# Tuning a minibinder against a PilZ domain-containing protein

The target is a PilZ domain-containing protein from Geobacteraceae.

Target sequence: MENRNFTRVDFSDGASISYNNHLVWGTVENLSLQGFYIRTSRSMKPDMPLNLPLDVTIYHPPHSSINVRASTVHCEETGVGMKIDELDADSFVRLVDAISLKSAAPGSIMHETYKVASCVKIVNV

Starting binder: QSIERVKEFIYRRISYFKKEFEKNGKKVPKALEELKKEVENVDDDTDKKEVLILFLKALKKIFN

The two are predicted to dock like this:
Amino acid sequence: MENRNFTRVDFSDGASISYNNHLVWGTVENLSLQGFYIRTSRSMKPDMPLNLPLDVTIYHPPHSSINVRASTVHCEETGVGMKIDELDADSFVRLVDAISLKSAAPGSIMHETYKVASCVKIVNV
Amino acid sequence: QSIERVKEFIYRRISYFKKEFEKNGKKVPKALEELKKEVENVDDDTDKKEVLILFLKALKKIFN
């Protein structure tokens, strides 16, 4: 049972995962303020470094991207669950907006925003 | 880089919260009016992160 209650919304945006010397493309399956799951076109399990930073770009229409540094929390054959470690102010704003628009309870997203600020690093760019 | 996108985000959130409190018959928290004034008065060269910190502080006052 999840100890932190962050709303997950269904997503279908394209994404890229960059780590070490690898670049993997995929589709975001779900997204929250804390983390997300990407379905990839190929297996990542043998090659995925569990403790290395991942640079993830989520291509969110129109004309924007959500850029985060993340870490793997779960890896499946063609999917990877990640938690967000860092993002800049623009990506933070875009993330909150994207989730709020799709959430059935937008009021709770503000409470979640307050909570996530203590565990995700917002950086200047 | 312009801080207007961050300011507009905050103004939208303030408007949303005010509507939610009013819809539920509750008094609008003073922290929201204070936030609006603080954000209106930031210098144009203030870091986007620092503007977001004002917003997060206000949420802390509202949610404890």

Every structure here, and every gain, loss or tie, is a computational estimate rather than a measurement.

## 1. What happens on mutating binder lysine 48 to isoleucine and leucine 59 to methionine?

The candidate ranks far worse than the start, which remains the running best. In the binder's third helix, Lys48 forms a salt bridge with target Asp90, and Leu59 lies against target Thr113 and Tyr114. Isoleucine cannot supply that charge, but with no reliable pose for the candidate, neither mutation can be singled out.

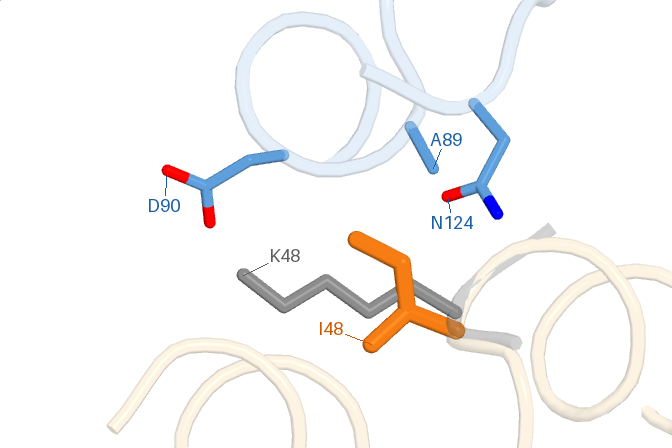
Lysine 48 to isoleucine near target Ala89, Asp90 and Asn124, with the old side chain gray, the new orange and target residues blue. In every panel, a dashed line is a polar contact in that particular model; the description keeps to bonds found in a majority of the models.

## 2. What about aspartate 47 to glycine and phenylalanine 55 to tryptophan?

This pair is expected to hurt and is dropped. Glycine in the binder's loop gives up Asp47's hydrogen bond to target Asn124. In the third helix, Trp55 meets target Phe92 and Thr113 in place of Met110. Binder Val6 gains target Val93 while Lys48 stops packing against Asp90, so the larger ring may shift the fit.

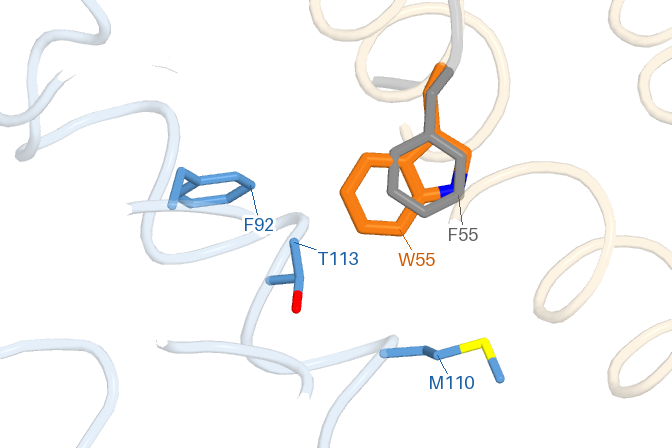
Phenylalanine 55 to tryptophan beside target Phe92, Met110 and Thr113.

## 3. How do phenylalanine 17 to leucine, leucine 56 to valine and phenylalanine 63 to tryptophan fare?

They are computed to be unfavorable, so the start stands. Each keeps its target partners: Met110 for first-helix position 17, Ala117 for 56, and Met110, His111 and Tyr114 for 63. Elsewhere, binder Arg5 loses its salt bridge to target Asp90, Lys49 its hydrogen bond to Ile122, and Leu59 its contact with Thr113. Resizing hydrophobic residues may disturb distant contacts.

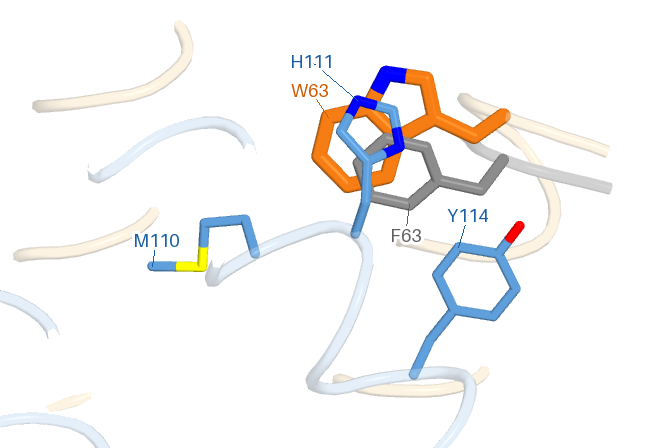
Phenylalanine 63 to tryptophan beside target Met110, His111 and Tyr114.

## 4. What follows from phenylalanine 17 to isoleucine and phenylalanine 55 to tyrosine?

The candidate is expected to be a weaker binder and is set aside. Ile17 still reaches target Met110, but Tyr55 only grazes Met110 and Thr113, and binder Phe63 loses Met110. The added hydroxyl may suit this greasy patch poorly.

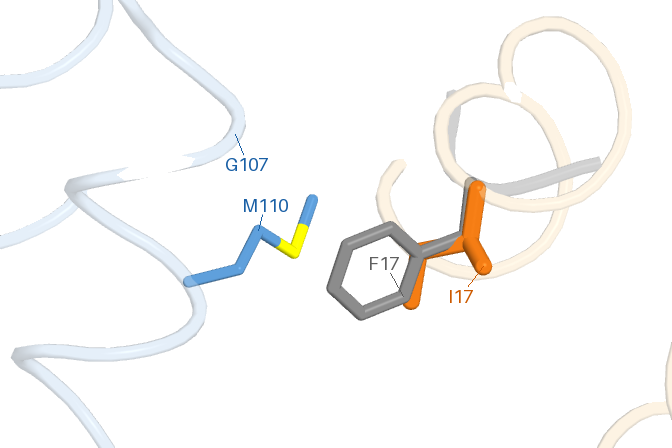
Phenylalanine 17 to isoleucine near target Gly107 and Met110.

## 5. And tyrosine 16 to methionine with phenylalanine 17 to leucine?

These first-helix mutations are predicted to be beneficial and give the new running best. Tyr16 covers target Pro106 and Gly107, hydrogen bonding to the latter's backbone; Met16 keeps only Pro106. Leu17 retains target Met110, while binder Phe63 loses Tyr114. The contacts do not explain the gain, though slimmer side chains may settle more easily here.

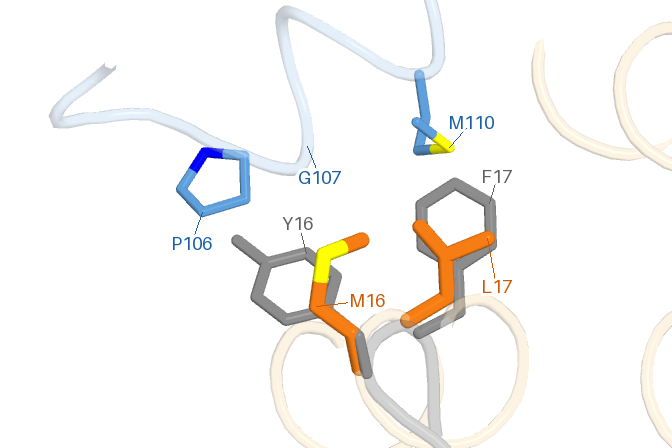
Tyrosine 16 to methionine and phenylalanine 17 to leucine beside target Pro106, Gly107 and Met110.

## 6. Where do methionine 16 to isoleucine and phenylalanine 55 to serine lead?

The result ranks far worse, cannot be placed confidently, and is discarded. Met16 rests on target Pro106, while Phe55 now only brushes target Met110 and Thr113. Branched isoleucine may fit awkwardly, or small, polar serine may leave a cavity between the binder's helices.

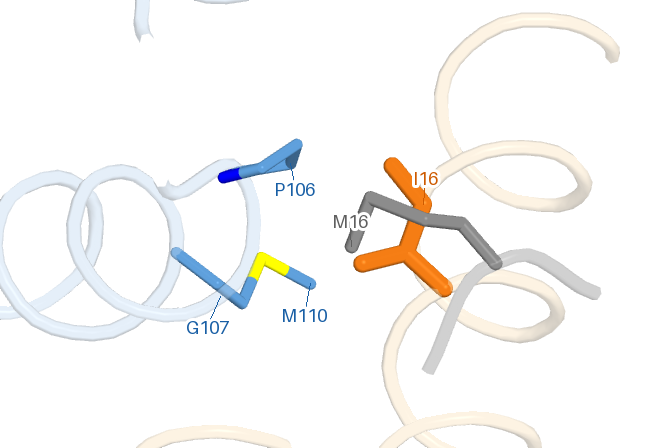
Methionine 16 to isoleucine near target Pro106, Gly107 and Met110.

## 7. What of arginine 12 to tyrosine, glutamate 20 to alanine and lysine 49 to phenylalanine?

Together they are computed to be strongly unfavorable and are not kept. In the running best, first-helix Arg12 forms a salt bridge with target Asp97, while Glu20 and Lys49 hydrogen bond to the target backbone at Gly107 and Ile122, respectively. Removing these polar links together may explain why no dependable pose emerges.

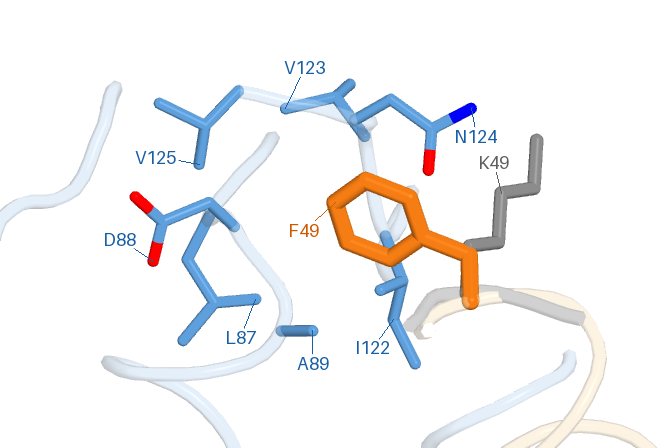
Lysine 49 to phenylalanine, overlaid on the earlier pose, near target Ala89 and Ile122 through Val125.

## 8. What do glutamate 4 to lysine and valine 6 to isoleucine do?

They are expected to help, and both carry forward. Position 4, in the first helix, makes no lasting target contact either way. Val6 only skims target Asp90, whereas the longer Ile6 nestles against target Ala89 and Val93. That hydrophobic packing is the likelier cause, although the mutations are not tested separately.

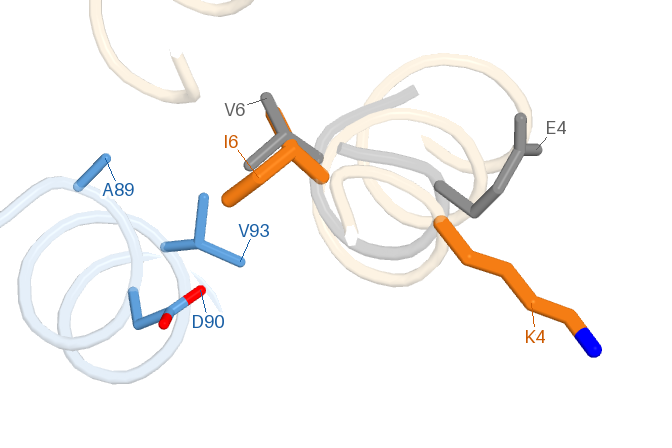
Valine 6 to isoleucine and glutamate 4 to lysine, with target Ala89, Asp90 and Val93.

## 9. How about arginine 5 to leucine, arginine 13 to asparagine and lysine 49 to valine?

This candidate is expected to be a stronger binder and becomes the running best. Arg5 sits near the like charge of target Arg94; Leu5 removes that and packs against Asp90 and Val93. Asn13 keeps target Met110 but surrenders a salt bridge to Asp97.

Val49 loses the hydrogen bond to target Ile122 yet lies along Ile122, Val123 and Asn124, and both it and binder Lys48 gain backbone hydrogen bonds with Asn124. Lys48 also gains target Ala89 and Phe55 regains Met110, while Leu52 loses Phe92 and Ile122. Less repulsion and a closer fit along the target's strand plausibly outweigh the losses.

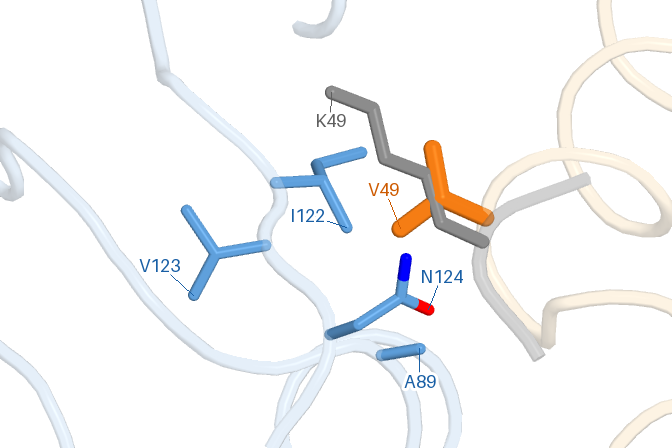
Lysine 49 to valine beside target Ala89, Ile122, Val123 and Asn124.

## 10. What comes of lysine 60 to glutamate and asparagine 64 to glycine?

The pair is predicted to be neutral and is not adopted. Third-helix position 60 leans on target Tyr114 with either charge, suggesting that its carbon chain makes the contact. At the binder's tip, Asn64 has no stable partner, and Gly64 hardly reaches Tyr114.

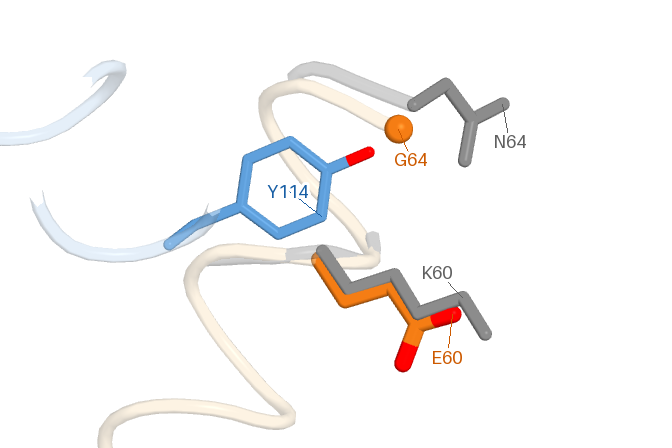
Lysine 60 to glutamate and asparagine 64 to glycine near target Tyr114.

## 11. And serine 15 to glutamate, alanine 58 to valine and asparagine 64 to glycine?

The candidate ranks about level, so the running best holds. Helical positions 15 and 58 stay clear of the target, and Gly64 again just brushes Tyr114. Binder Asp47 trades packing for a hydrogen bond with target Asn124, while Glu20 and Lys48 lose their hydrogen bonds, apparently at little net cost.

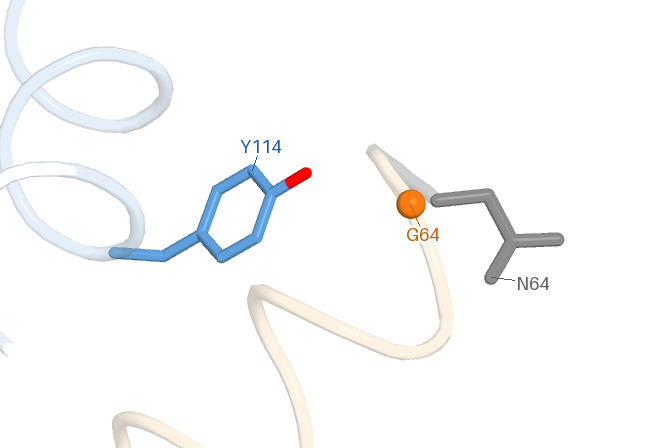
Asparagine 64 to glycine near target Tyr114.

## 12. What happens with glutamate 22 to lysine and lysine 60 to glutamate?

These charge reversals are expected to make little difference and are left behind. First-helix position 22 has no steady partner, and Glu60 keeps target Tyr114. Binder Glu20 loses its bond to target Gly107 and Leu56 loses Thr113, suggesting neither contact is decisive.

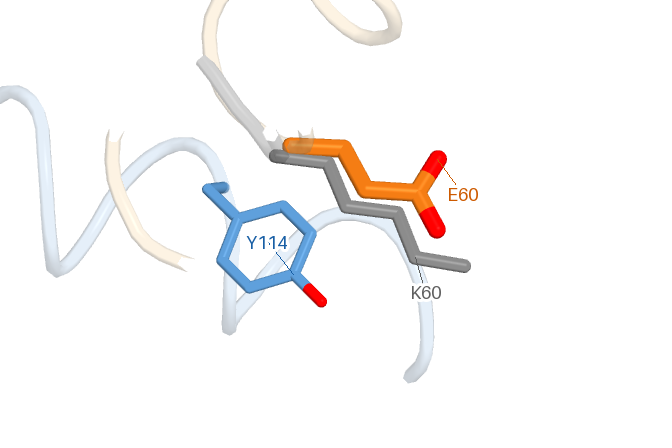
Lysine 60 to glutamate against target Tyr114.

## 13. How do arginine 12 to glutamate and phenylalanine 63 to histidine fare?

They are predicted to be severely deleterious, leaving no trustworthy pose, and are dropped. Glu12 would confront target Asp97 with a like charge where Arg12 forms a salt bridge. His63 would replace the nonpolar ring against target Met110 and His111 with a more polar one. Either could be responsible.

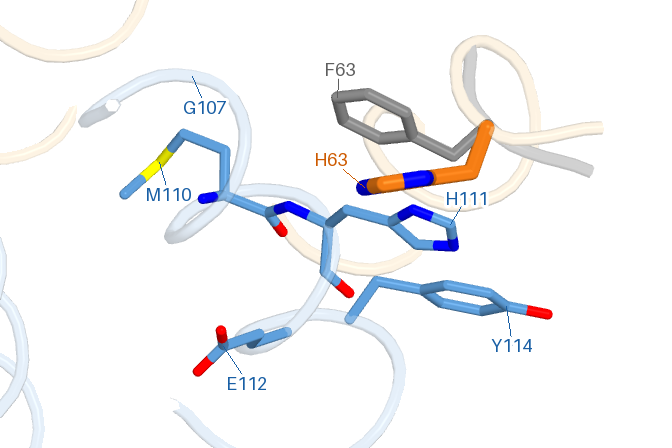
Phenylalanine 63 to histidine, overlaid on the earlier pose, near target Gly107, Met110, His111, Glu112 and Tyr114.

## 14. What about threonine 46 to alanine with lysine 60 to glutamate?

The effect is computed to be neutral, and the running best stays. Loop position 46 makes no lasting target contact, and Glu60 still meets target Tyr114. At target Asn124, binder Asp47 swaps packing for a hydrogen bond as Lys48 loses its own, perhaps an even trade.

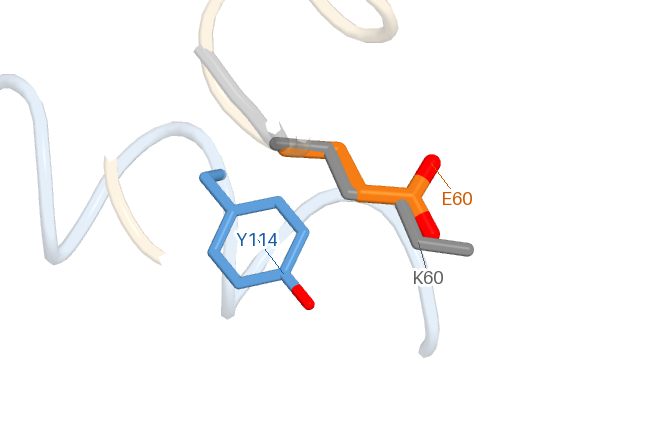
Lysine 60 to glutamate beside target Tyr114.

## 15. What do glutamate 20 to aspartate and leucine 56 to isoleucine do?

This candidate ranks about the same and is not kept. The shorter Asp20 loses the hydrogen bond to target Gly107, and Ile56 keeps target Ala117 but not Thr113. Both lost contacts again appear dispensable.

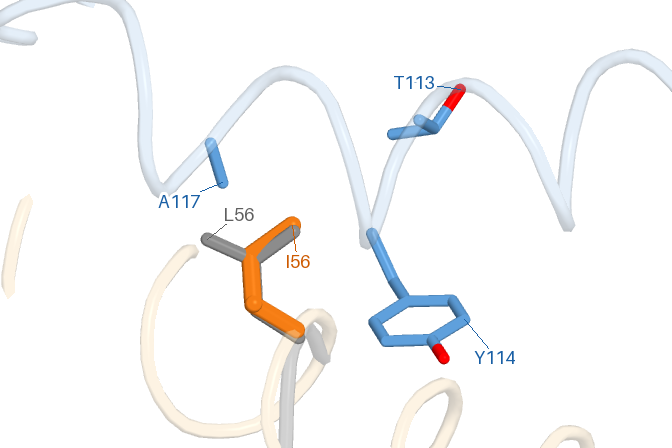
Leucine 56 to isoleucine near target Thr113, Tyr114 and Ala117.

## 16. What follows from leucine 5 to methionine and phenylalanine 9 to glutamate?

The candidate is expected to be a much weaker binder and is discarded. Leu5 packs against target Asp90 and Val93, and first-helix Phe9 covers Val93, Val96 and Asp97. The new pose is uncertain, but burying a negative charge beside Asp97 seems likelier to harm than the conservative methionine swap.

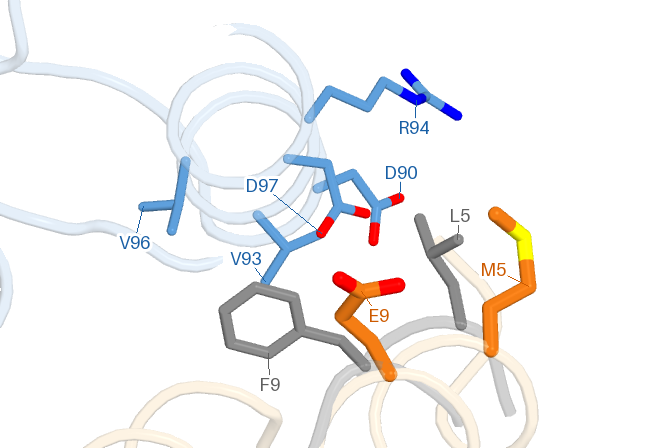
Phenylalanine 9 to glutamate and leucine 5 to methionine, overlaid on the earlier pose, near target Asp90, Val93, Arg94, Val96 and Asp97.

## What the predictions favor

The best design is candidate 9, which includes the mutations of candidates 5 and 8. It ranks far better than the start and has a confidently modelled interface.

Final binder: QSIKLIKEFIYRNISMLKKEFEKNGKKVPKALEELKKEVENVDDDTDKVEVLILFLKALKKIFN

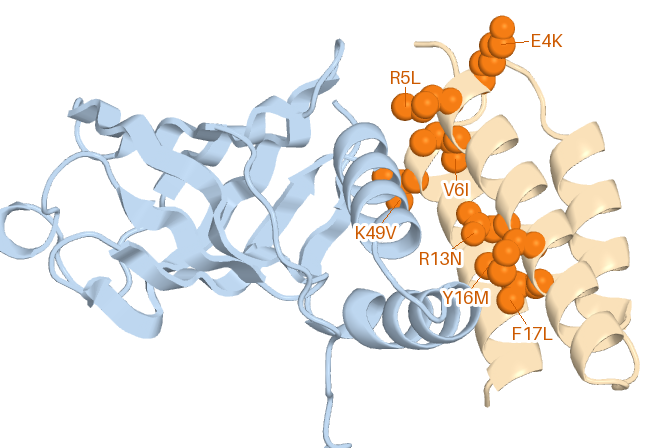
The final complex, with the target pale blue, the binder pale orange and side chains that differ from the start as orange spheres.

The predictions favor hydrophobic binder residues over the target's helices: Leu5, Ile6 and Phe9 around Val93, Leu52 on Ala89, Met16 on Pro106, Leu56 on Ala117, and Leu17, Phe55, Leu59 and Phe63 around Met110. Compact Val49 suits the target's stretch from Ile122 to Asn124. Positive binder residues Arg12 and Lys48 complement target Asp97 and Asp90, while binder position 60 accepts either charge.

They argue against a positive charge near target Arg94, a negative one near Asp97, loss of the Arg12 or Lys48 salt bridges, and polar or bulkier replacements for binder Phe55 and Phe63. Because every candidate combines mutations, each of these single-position preferences remains an inference.